# Designing a nanobody against ribosomal protein bL21

The target is large ribosomal subunit protein bL21 from a Planctomycetota bacterium.

Target sequence: MYAVIQDRNRQYKATAGERLTLDRAEHEVGATFEMPVLLVSDGATVKVGAPFVAGAKAVCKVVSHTRGDKITVGKFKRRKHMTNRRKGFRAELTVIEVVSINA

Starting nanobody, numbered sequentially along the chain: AVQLQASGGGFVQPGGSLRLSCAASGFTFRIVLMGWFRQAPGKEREFVSAILVELDETYYADSVKGRFTISRDNSKNTVYLQMNSLRAEDTATYYCAALAVELLGRSSSTVESYWGQGTQVTVSS

A model of the two together, with the target as the first chain:
């Protein structure tokens, strides 16, 4: 069984026990929370929400908060290379674990 | 608002093929999912097939697996349903549907559902 969950402006494929990396969430590490489900499949049947599947939720737990890799913009190098600018260009992320999918 | 235009229905003999199209249009929006549902007279509307845009994943009802193929043209916000090996029980009005996020204003997590007009598929000798 897996679900497609909606978090802010993104969709994620989720199965119980899987970890997902989301945009930084405000939940504390160790907190559990629910995410709405757009689609759920048990392999034989598929339910699609209108827009969300009624009675279906993904229960998630925050594992950690982290930052993404530093992003370098452009391929042209100037005489003087980029200095330390990573503070403004690293994504803030939250790793969660999918505890269960209640469908 | 998102508007969906479905086309491609018709009459076909058992074992034949049809290709349905559904084009999405409207003001600024992002499609999350597009798909097809069908409704035969006296029956409830049932899921046929869907495609998730960002994940590029496809889903099928068991009754159509191996016979129907959903695909998408990203440049045109259009999905297609290739229906092969058609059977009499495939006779129904086919509806295109979408889940989409309105992009007006600030970022929103609100997904809405949209439905097109039906297109008739009739499979008969």
């Amino acid at each position: 069984m897996y679900a497609v969950i909606q978090d802010r402006n993104r969709q994620y494929k989720a199965t119980a026990g899987e970890r997902l990396t989301l945009d930084r969430a405000e939940h504390e590490v160790g907190a559990t929370f629910e995410m709405p489900v757009l689609l759920v499949s048990d392999g034989a049947t598929v339910k699609v929400g209108a827009p969300f599947v009624a009675g279906a939720k993904a229960v998630c737990k925050v594992v950690s908060h982290t930052r993404g890799d530093k992003i370098t913009v452009g391929k042209f190098k100037r005489r003087k290379h980029m200095t330390n600018r990573r503070k403004g260009f690293r994504a803030e992320l939250t790793v969660i674990e999918v505890v269960s999918i209640n469908a | 608002a998102v508007q969906l235009q479905a086309s491609g229905g018709g009459f076909v003999q058992p074992g034949g093929s049809l290709r349905l199209s559904c084009a999405a249009s409207g003001f600024t929006f992002r499609i999350v999912l597009m798909g097809w549902f069908r409704q035969a007279p006296g029956k409830e509307r049932e899921f046929v097939s869907a495609i998730l845009v960002e994940l590029d994943e496809t889903y099928y009802a068991d009754s159509v697996k191996g016979r129907f193929t959903i695909s998408r043209d990203n440049s045109k916000n259009t999905v297609y349903l290739q229906m092969n090996s058609l059977r009499a029980e495939d006779t129904a009005t086919y509806y295109c549907a979408a889940l989409a996020v309105e992009l007006l204003g600030r970022s929103s997590s609100t997904v809405e559902s949209y439905w097109g007009q039906g297109t008739q598929v009739t499979v008969s000798s």

Every structure and change in binding described here is a prediction rather than a measurement.

## Step 1

Problem: The binder's Tyr59, in CDR2, rests against target Tyr2, Leu39 and Val46. What does p.Tyr59Phe do?

Solution: It is expected to help, and the variant becomes the parent, the design on which further substitutions are made. Phe59 keeps those partners and adds target Ser41, while binder Ser109 loosens from target Arg8. Without its hydroxyl, the ring may settle more easily on this largely nonpolar patch.

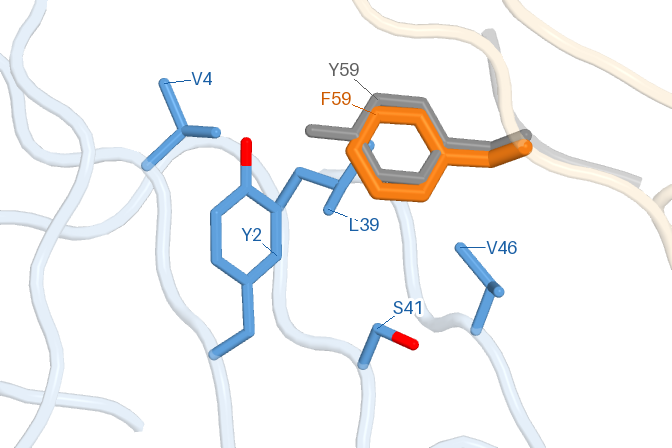
The p.Tyr59Phe substitution, with the old side chain gray, the new one orange, and target residues including Tyr2, Leu39, Ser41 and Val46 blue. The close-ups each come from a single predicted structure, whose polar contacts are dashed; the text follows the consensus of the predictions, so the two can differ.

## Step 2

Problem: Leu52 in CDR2 lies against target Val4. How does p.Leu52Lys fare?

Solution: It ranks far worse than the parent. No reliable binding arrangement emerges, plausibly because a charged amine is costly to bury beside valine.

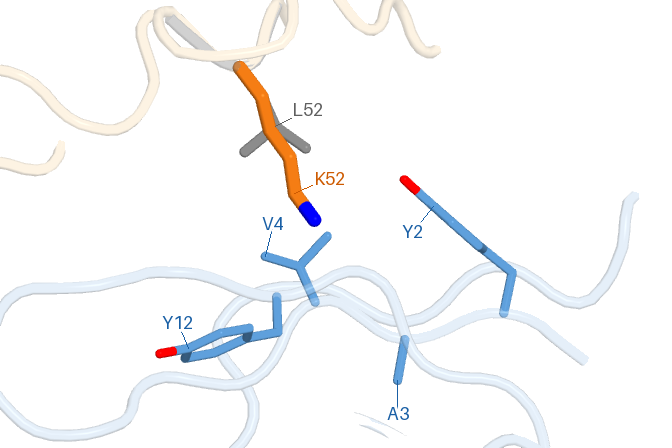
The p.Leu52Lys variant overlaid on the parent's pose, near target Tyr2, Ala3, Val4 and Tyr12.

## Step 3

Problem: Arg30 in CDR1 hydrogen-bonds to the backbone of target Asn9. Binder Phe59 covers target Tyr2, Leu39, Ser41 and Val46, and Val111 in CDR3 touches target Gln6 and Pro51. What follows from combining p.Arg30Ser, p.Phe59Tyr and p.Val111Leu?

Solution: The combination is predicted to be harmful. The binder shifts: Ser30 has no stable partner, Tyr59 keeps only target Tyr2 and Leu39, and Leu111 trades target Gln6 for Phe52. Binder Leu99 also leaves target Leu38. No single substitution can be blamed.

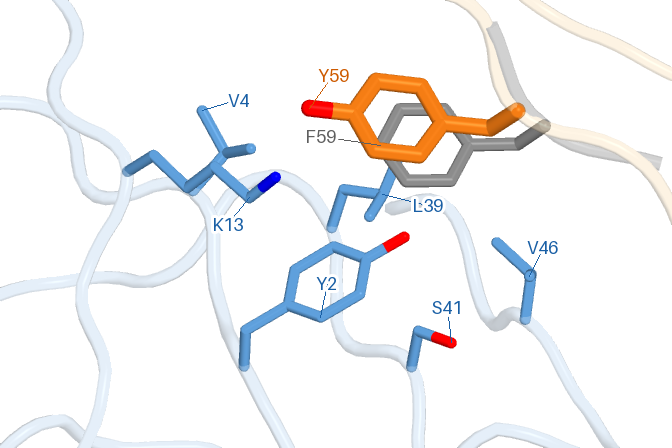
The p.Phe59Tyr substitution beside target Tyr2, Leu39, Ser41 and Val46.

## Step 4

Problem: The parent's Val111 sits against target Gln6 and Pro51. What is the effect of p.Val111Tyr?

Solution: It is expected to hurt greatly. The complex cannot be modelled with confidence, and one possible reason is that the ring is too large for valine's space.

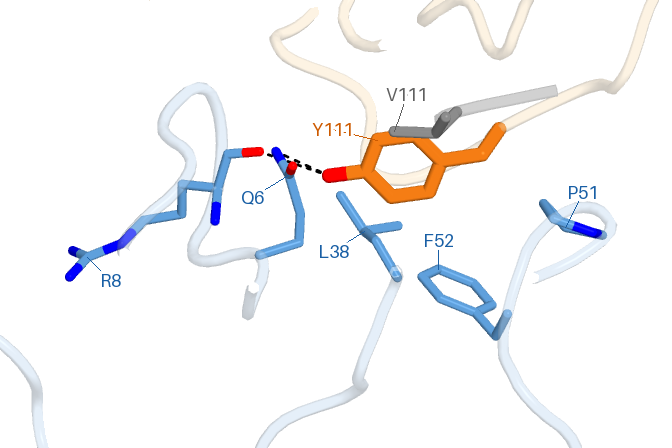
The p.Val111Tyr substitution among target Gln6, Leu38, Pro51 and Phe52.

## Step 5

Problem: Leu33 in CDR1 contacts target Val48, Glu54 in CDR2 grazes target Gln11, and Ser109 in CDR3 brushes target Arg8 and Asn9. How do p.Leu33Phe, p.Glu54Asn and p.Ser109Gln fare together?

Solution: The variant ranks far worse. Its placement on the target is uncertain, so contacts cannot explain the result.

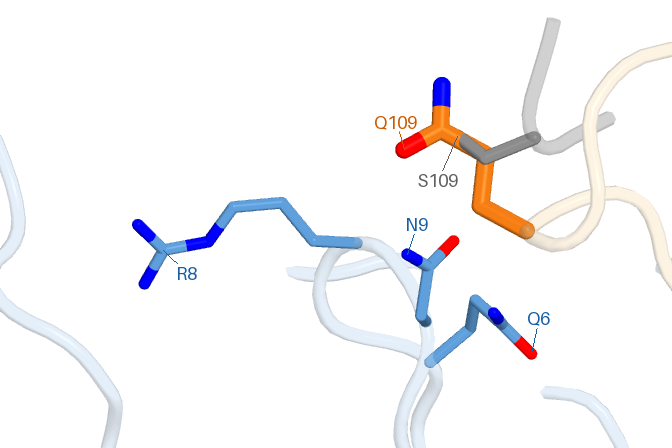
The p.Ser109Gln substitution near target Gln6, Arg8 and Asn9.

## Step 6

Problem: In CDR3, Leu99 leans on target Leu38 and Pro51, while Ser109 only skims target Arg8 and Asn9. What happens with p.Leu99Asn and p.Ser109Phe?

Solution: The pair is predicted to be beneficial and is carried forward. Asn99 stays against target Pro51 and hydrogen-bonds to the target backbone at Gly49 and Pro51. Phe109 spreads over target Gln6, Asp7 and Arg8.

Elsewhere, binder Val32 moves its packing from target Gln11 to Gln6 and bonds to Gln11 through its own backbone, and binder Glu54 reaches target Arg10. Binder Phe37 and Phe59 lose target Val48 and Tyr2, respectively. The new hydrogen bonds and the broad aromatic surface may both contribute, but their shares cannot be separated.

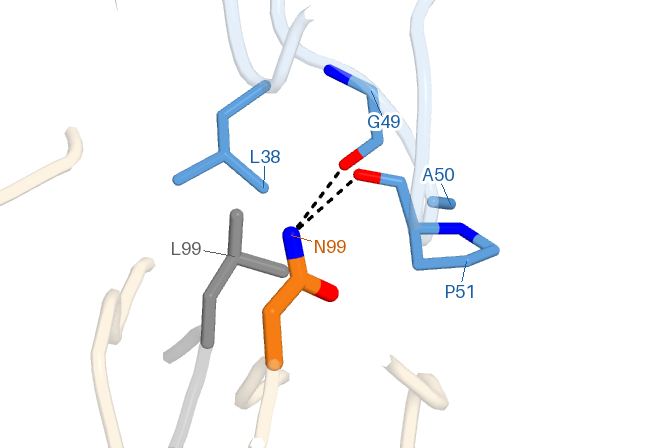
The p.Leu99Asn substitution beside target Leu38, Gly49, Ala50 and Pro51.

## Step 7

Problem: Binder Arg30 touches and hydrogen-bonds to target Asn9. Leu55 in CDR2 contacts target Val4 and Gln11, and its backbone bonds to the latter. What do p.Arg30Thr and p.Leu55Tyr do?

Solution: Together they are expected to hurt. Thr30 makes no lasting contact, and Tyr55 touches target Gln11 and bonds to its backbone but leaves Val4. Binder Val32 reverts to its earlier packing and Leu33 loses target Val48, although Phe109 gains target Pro36. A looser hold by CDR1 may be the cost.

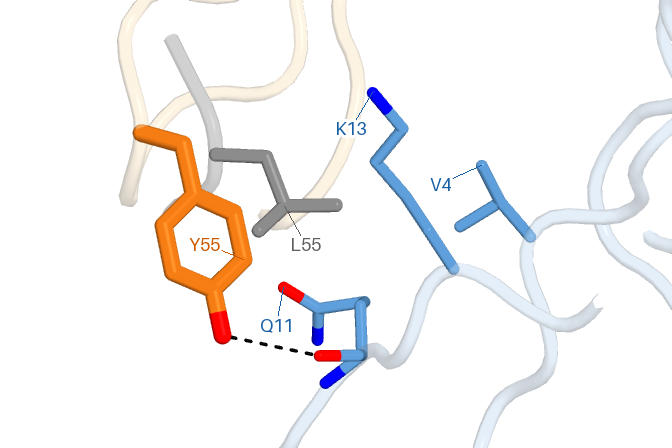
The p.Leu55Tyr substitution with target Val4, Gln11 and Lys13.

## Step 8

Problem: In CDR2, Val53 grazes target Gln11 and Phe59 rests on target Leu39 and Val46. Ser113 in CDR3 meets target Ala50. How do p.Val53Thr, p.Phe59Tyr and p.Ser113Ala fare together?

Solution: The variant ranks better and becomes the parent. Thr53 remains peripheral, while Tyr59 keeps the ring's contacts and hydrogen-bonds to target Tyr2. Ala113 covers target Ala50 and Pro51, and framework Trp115 joins it on Ala50, though binder Leu55 loses target Val4.

Closer packing on this nonpolar target loop may contribute. Tyrosine ranks below phenylalanine in step 1, so its value may depend on context, or the other substitutions may carry the gain.

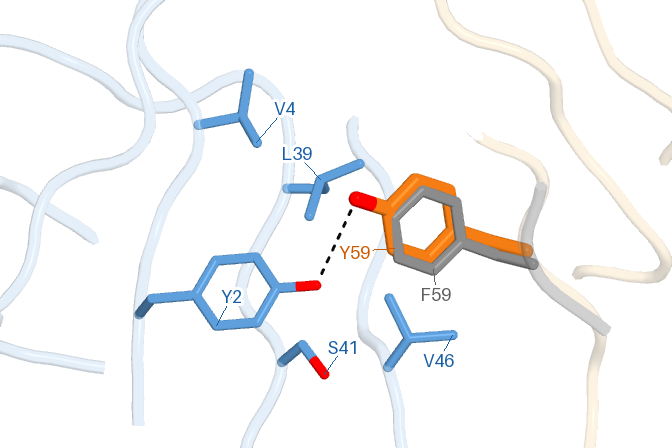
The p.Phe59Tyr substitution near target Tyr2, Leu39 and Val46.

## Step 9

Problem: Glu102 in CDR3 has no persistent target partner. What does p.Glu102Asn do?

Solution: It is predicted to be neutral, and the parent is retained. Asn102 finds no partner either, which probably explains why removing the charge matters little.

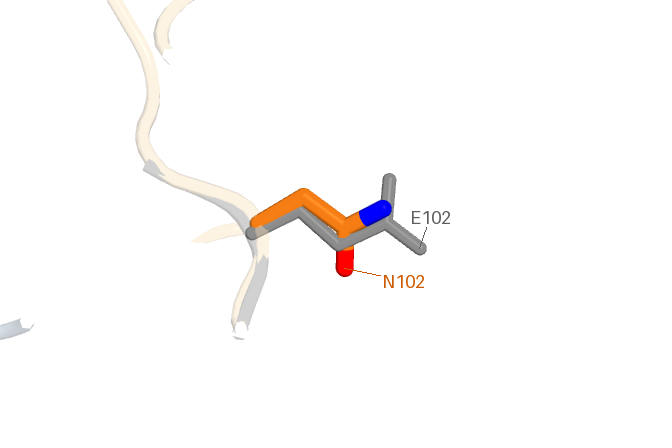
The p.Glu102Asn substitution, with no target residue near enough to draw.

## Step 10

Problem: Binder Thr53 lightly touches target Gln11, and binder Phe109 covers target Gln6, Asp7 and Arg8. What follows from p.Thr53Val with p.Phe109Ser?

Solution: These reversions are predicted to be strongly deleterious. Neither new residue holds the target steadily, and binder Val32 and Glu54 each lose hydrogen bonding to target Gln11. Removing the ring is a plausible cause, although this step does not isolate it.

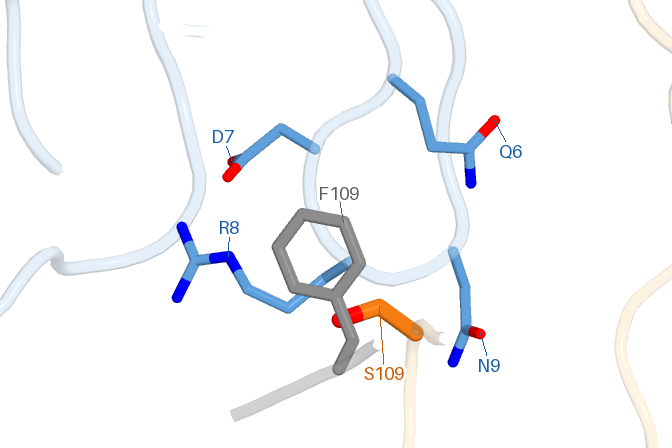
The p.Phe109Ser substitution beside target Gln6, Asp7, Arg8 and Asn9.

## Step 11

Problem: Binder Ala113 lies against target Ala50 and Pro51. How does p.Ala113Lys fare?

Solution: It ranks far worse. Lys113 keeps both contacts and bonds to the backbone of target Gly49, but binder Asn99 loses its bonds to that stretch of backbone, and Leu33 leaves target Val48. The long, charged side chain appears to displace interactions worth more than its own.

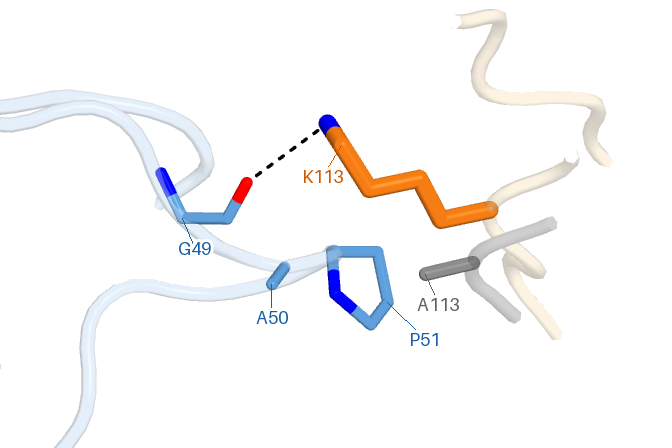
The p.Ala113Lys substitution with target Gly49, Ala50 and Pro51.

## Step 12

Problem: Val32 in CDR1 contacts target Gln6, and binder Leu55 contacts target Gln11. Both bond to Gln11 through their backbones. What do p.Val32Ser and p.Leu55Tyr do?

Solution: The pair is expected to hurt greatly. Ser32 merely touches target Gln11, while Tyr55 bonds to that residue's backbone and binder Glu54 no longer does. Binder Leu33 and Leu52 lose target Val48 and Leu39, respectively, suggesting a disturbance across both CDRs. Tyr55 also appears in step 7, but neither step separates its effect.

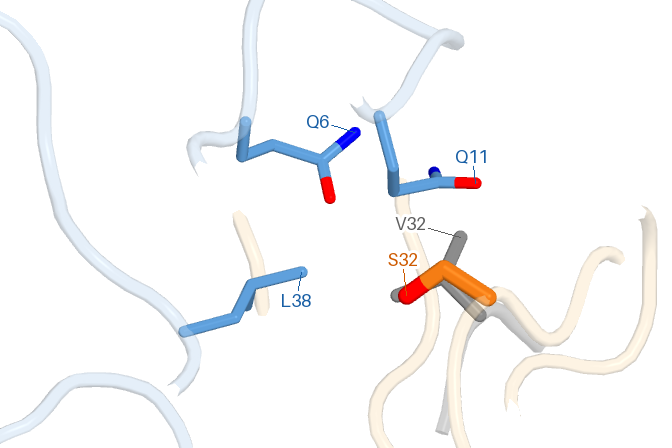
The p.Val32Ser substitution near target Gln6, Gln11 and Leu38.

## Step 13

Problem: Binder Val111 now sits among target Gln6, Pro51 and Phe52. What is the effect of p.Val111Leu alone?

Solution: It is predicted to be very harmful. Leu111 keeps target Pro51 and Phe52 but loses Gln6, as in step 3. Together with the tyrosine result, this suggests a site that fits compact, beta-branched valine and tolerates extra bulk poorly.

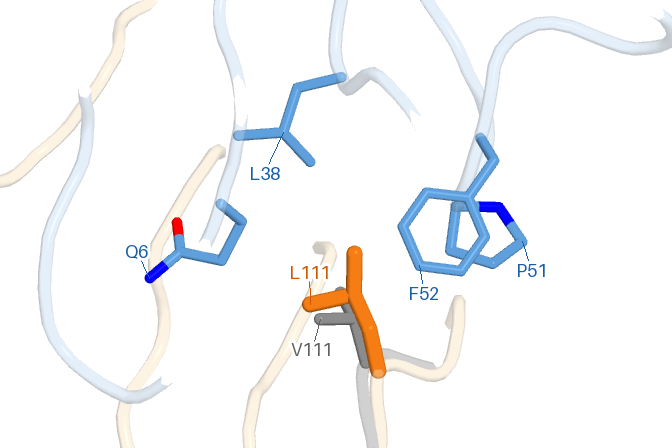
The p.Val111Leu substitution among target Gln6, Leu38, Pro51 and Phe52.

## Step 14

Problem: Binder Leu33 touches target Val48, and binder Leu52 meets target Val4, Gln11 and Leu39. Glu57 in CDR2 forms a salt bridge with target Lys13. What happens with p.Leu33Ser, p.Leu52Arg and p.Glu57Asp?

Solution: The variant ranks far worse, and no dependable complex is predicted. Arg52 echoes the unfavorable lysine of step 2, but shrinking residue 33 or shortening the acid at 57 could also matter.

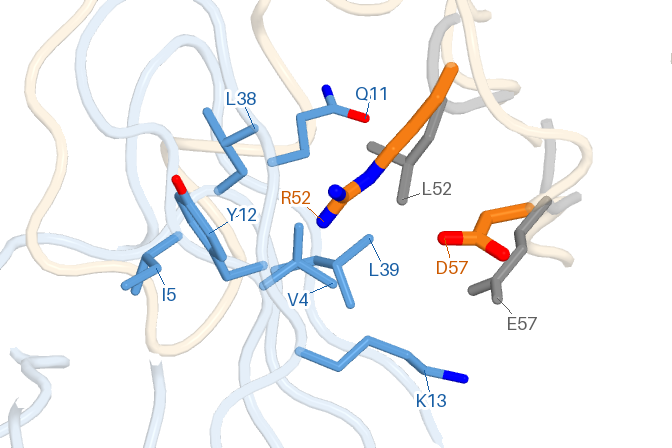
The p.Leu52Arg and p.Glu57Asp substitutions overlaid on the parent's pose, near target Val4, Gln11, Lys13 and Leu39.

## Step 15

Problem: Binder Tyr59 hydrogen-bonds to target Tyr2 and rests on target Leu39 and Val46. How does p.Tyr59Pro fare?

Solution: It is predicted to be deleterious. Pro59 retains only target Val46. Binder Leu52 loses target Leu39, and Leu55 trades its bond to target Gln11 for contact with Val4 and Tyr12. Proline probably cannot span the patch as either aromatic residue does, and it may distort the backbone.

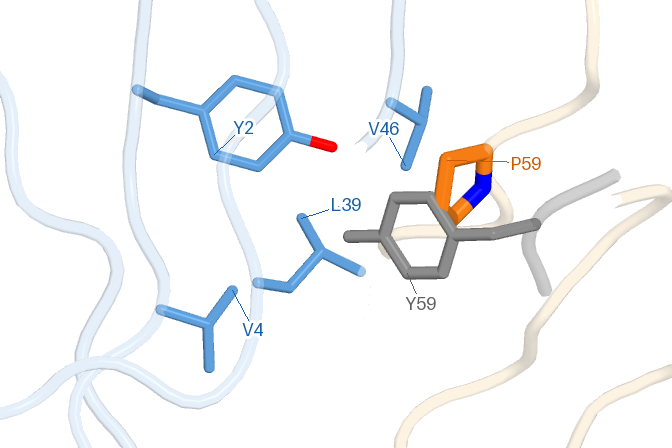
The p.Tyr59Pro substitution beside target Tyr2, Val4, Leu39 and Val46.

## Step 16

Problem: Binder Leu52 contacts target Val4, Gln11 and Leu39. What does p.Leu52Asn do?

Solution: It is expected to hurt. Asn52 hydrogen-bonds to target Gln11 but gives up leucine's packing, while binder Val32 and Leu33 also lose contacts. Because asparagine is close to leucine in size, nonpolar character seems to matter here.

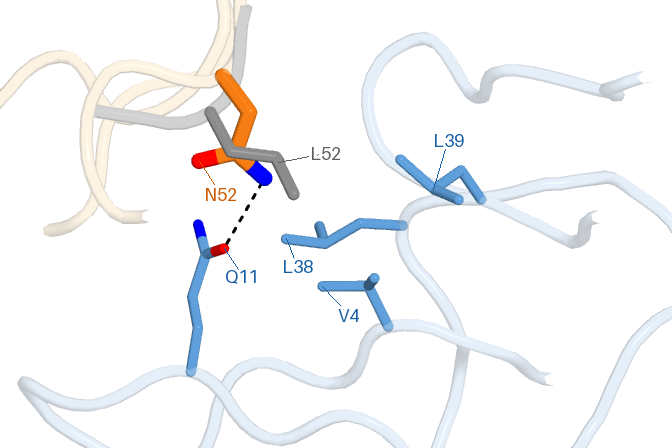
The p.Leu52Asn substitution with target Val4, Gln11, Leu38 and Leu39.

## Step 17

Problem: Binder Leu52 still meets target Val4, Gln11 and Leu39. Binder Glu54 lies along target Arg10 and Gln11, with a salt bridge to the former and hydrogen bonds to the latter. What follows from p.Leu52Tyr with p.Glu54Asn?

Solution: The pair ranks far worse, and the binder cannot be placed reliably. Crowding by tyrosine, loss of the salt bridge, or both could be responsible.

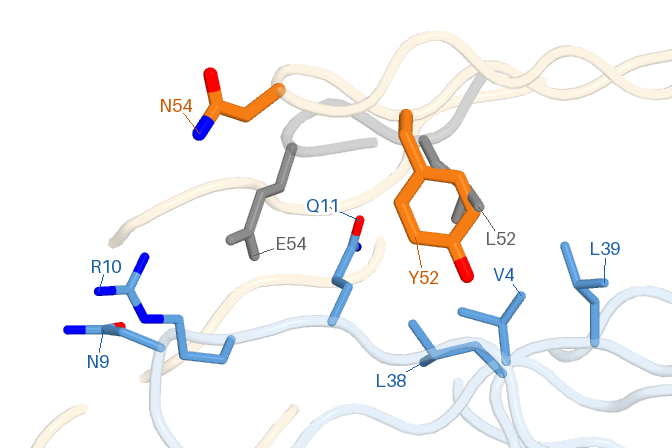
The p.Leu52Tyr and p.Glu54Asn substitutions overlaid on the parent's pose, near target Val4, Arg10, Gln11 and Leu39.

## Step 18

Problem: Leu103 in CDR3 rests against target Arg8 and Asn9. What is the effect of p.Leu103Arg?

Solution: It is predicted to be strongly deleterious. Arg103 has no stable partner, binder Ser107 loses its packing against target Glu26, and binder Phe109 leaves target Gln6 and Asp7. Repulsion from target Arg8 may push CDR3 out of place.

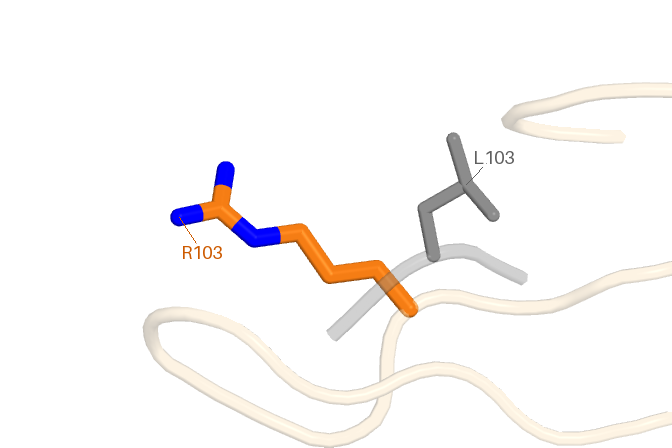
The p.Leu103Arg substitution with the parent overlaid on the new pose and no target residue near enough to draw.

## What this target wants from a binder

The best design is the parent established in step 8: AVQLQASGGGFVQPGGSLRLSCAASGFTFRIVLMGWFRQAPGKEREFVSAILTELDETYYADSVKGRFTISRDNSKNTVYLQMNSLRAEDTATYYCAANAVELLGRSSFTVEAYWGQGTQVTVSS

It carries p.Val53Thr, p.Leu99Asn, p.Ser109Phe and p.Ser113Ala, with position 59 back at tyrosine. It ranks far better than the start, and its interface is predicted with moderate confidence.

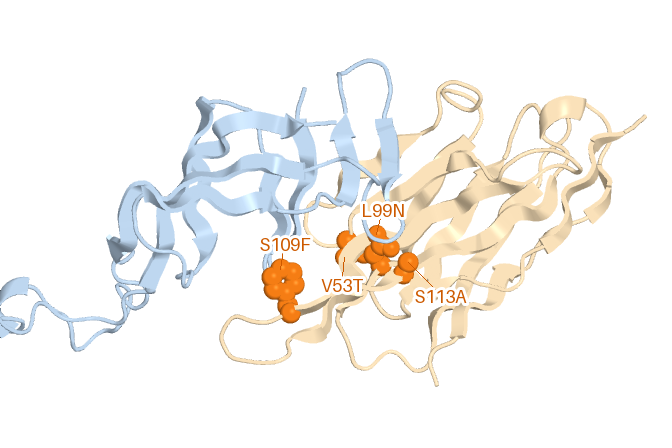
The final complex, with the target pale blue, the binder pale orange and side chains that differ from the start as orange spheres.

Along the target's strands, the predictions favor nonpolar packing: binder Leu52 against target Val4 and Leu39, an aromatic ring at binder position 59, and binder Leu33 and Phe47 at target Val48. Polar contacts border this patch. Binder Glu54 and Glu57 pair with target Arg10 and Lys13, and the backbones of binder Val32 and Leu55 hold target Gln11.

In CDR3, they favor Asn99 bonding to the target backbone, together with Phe109 and Leu103 covering the target from Gln6 to Asn9. Beside target Pro51, they favor small side chains, namely the binder's Val111 and Ala113.

The predictions argue against positive charge at binder positions 52, 103 and 113, a polar residue at 52, extra bulk at 111 and proline at 59. They also suggest that a new hydrogen bond is a poor trade when it disrupts the contacts around it.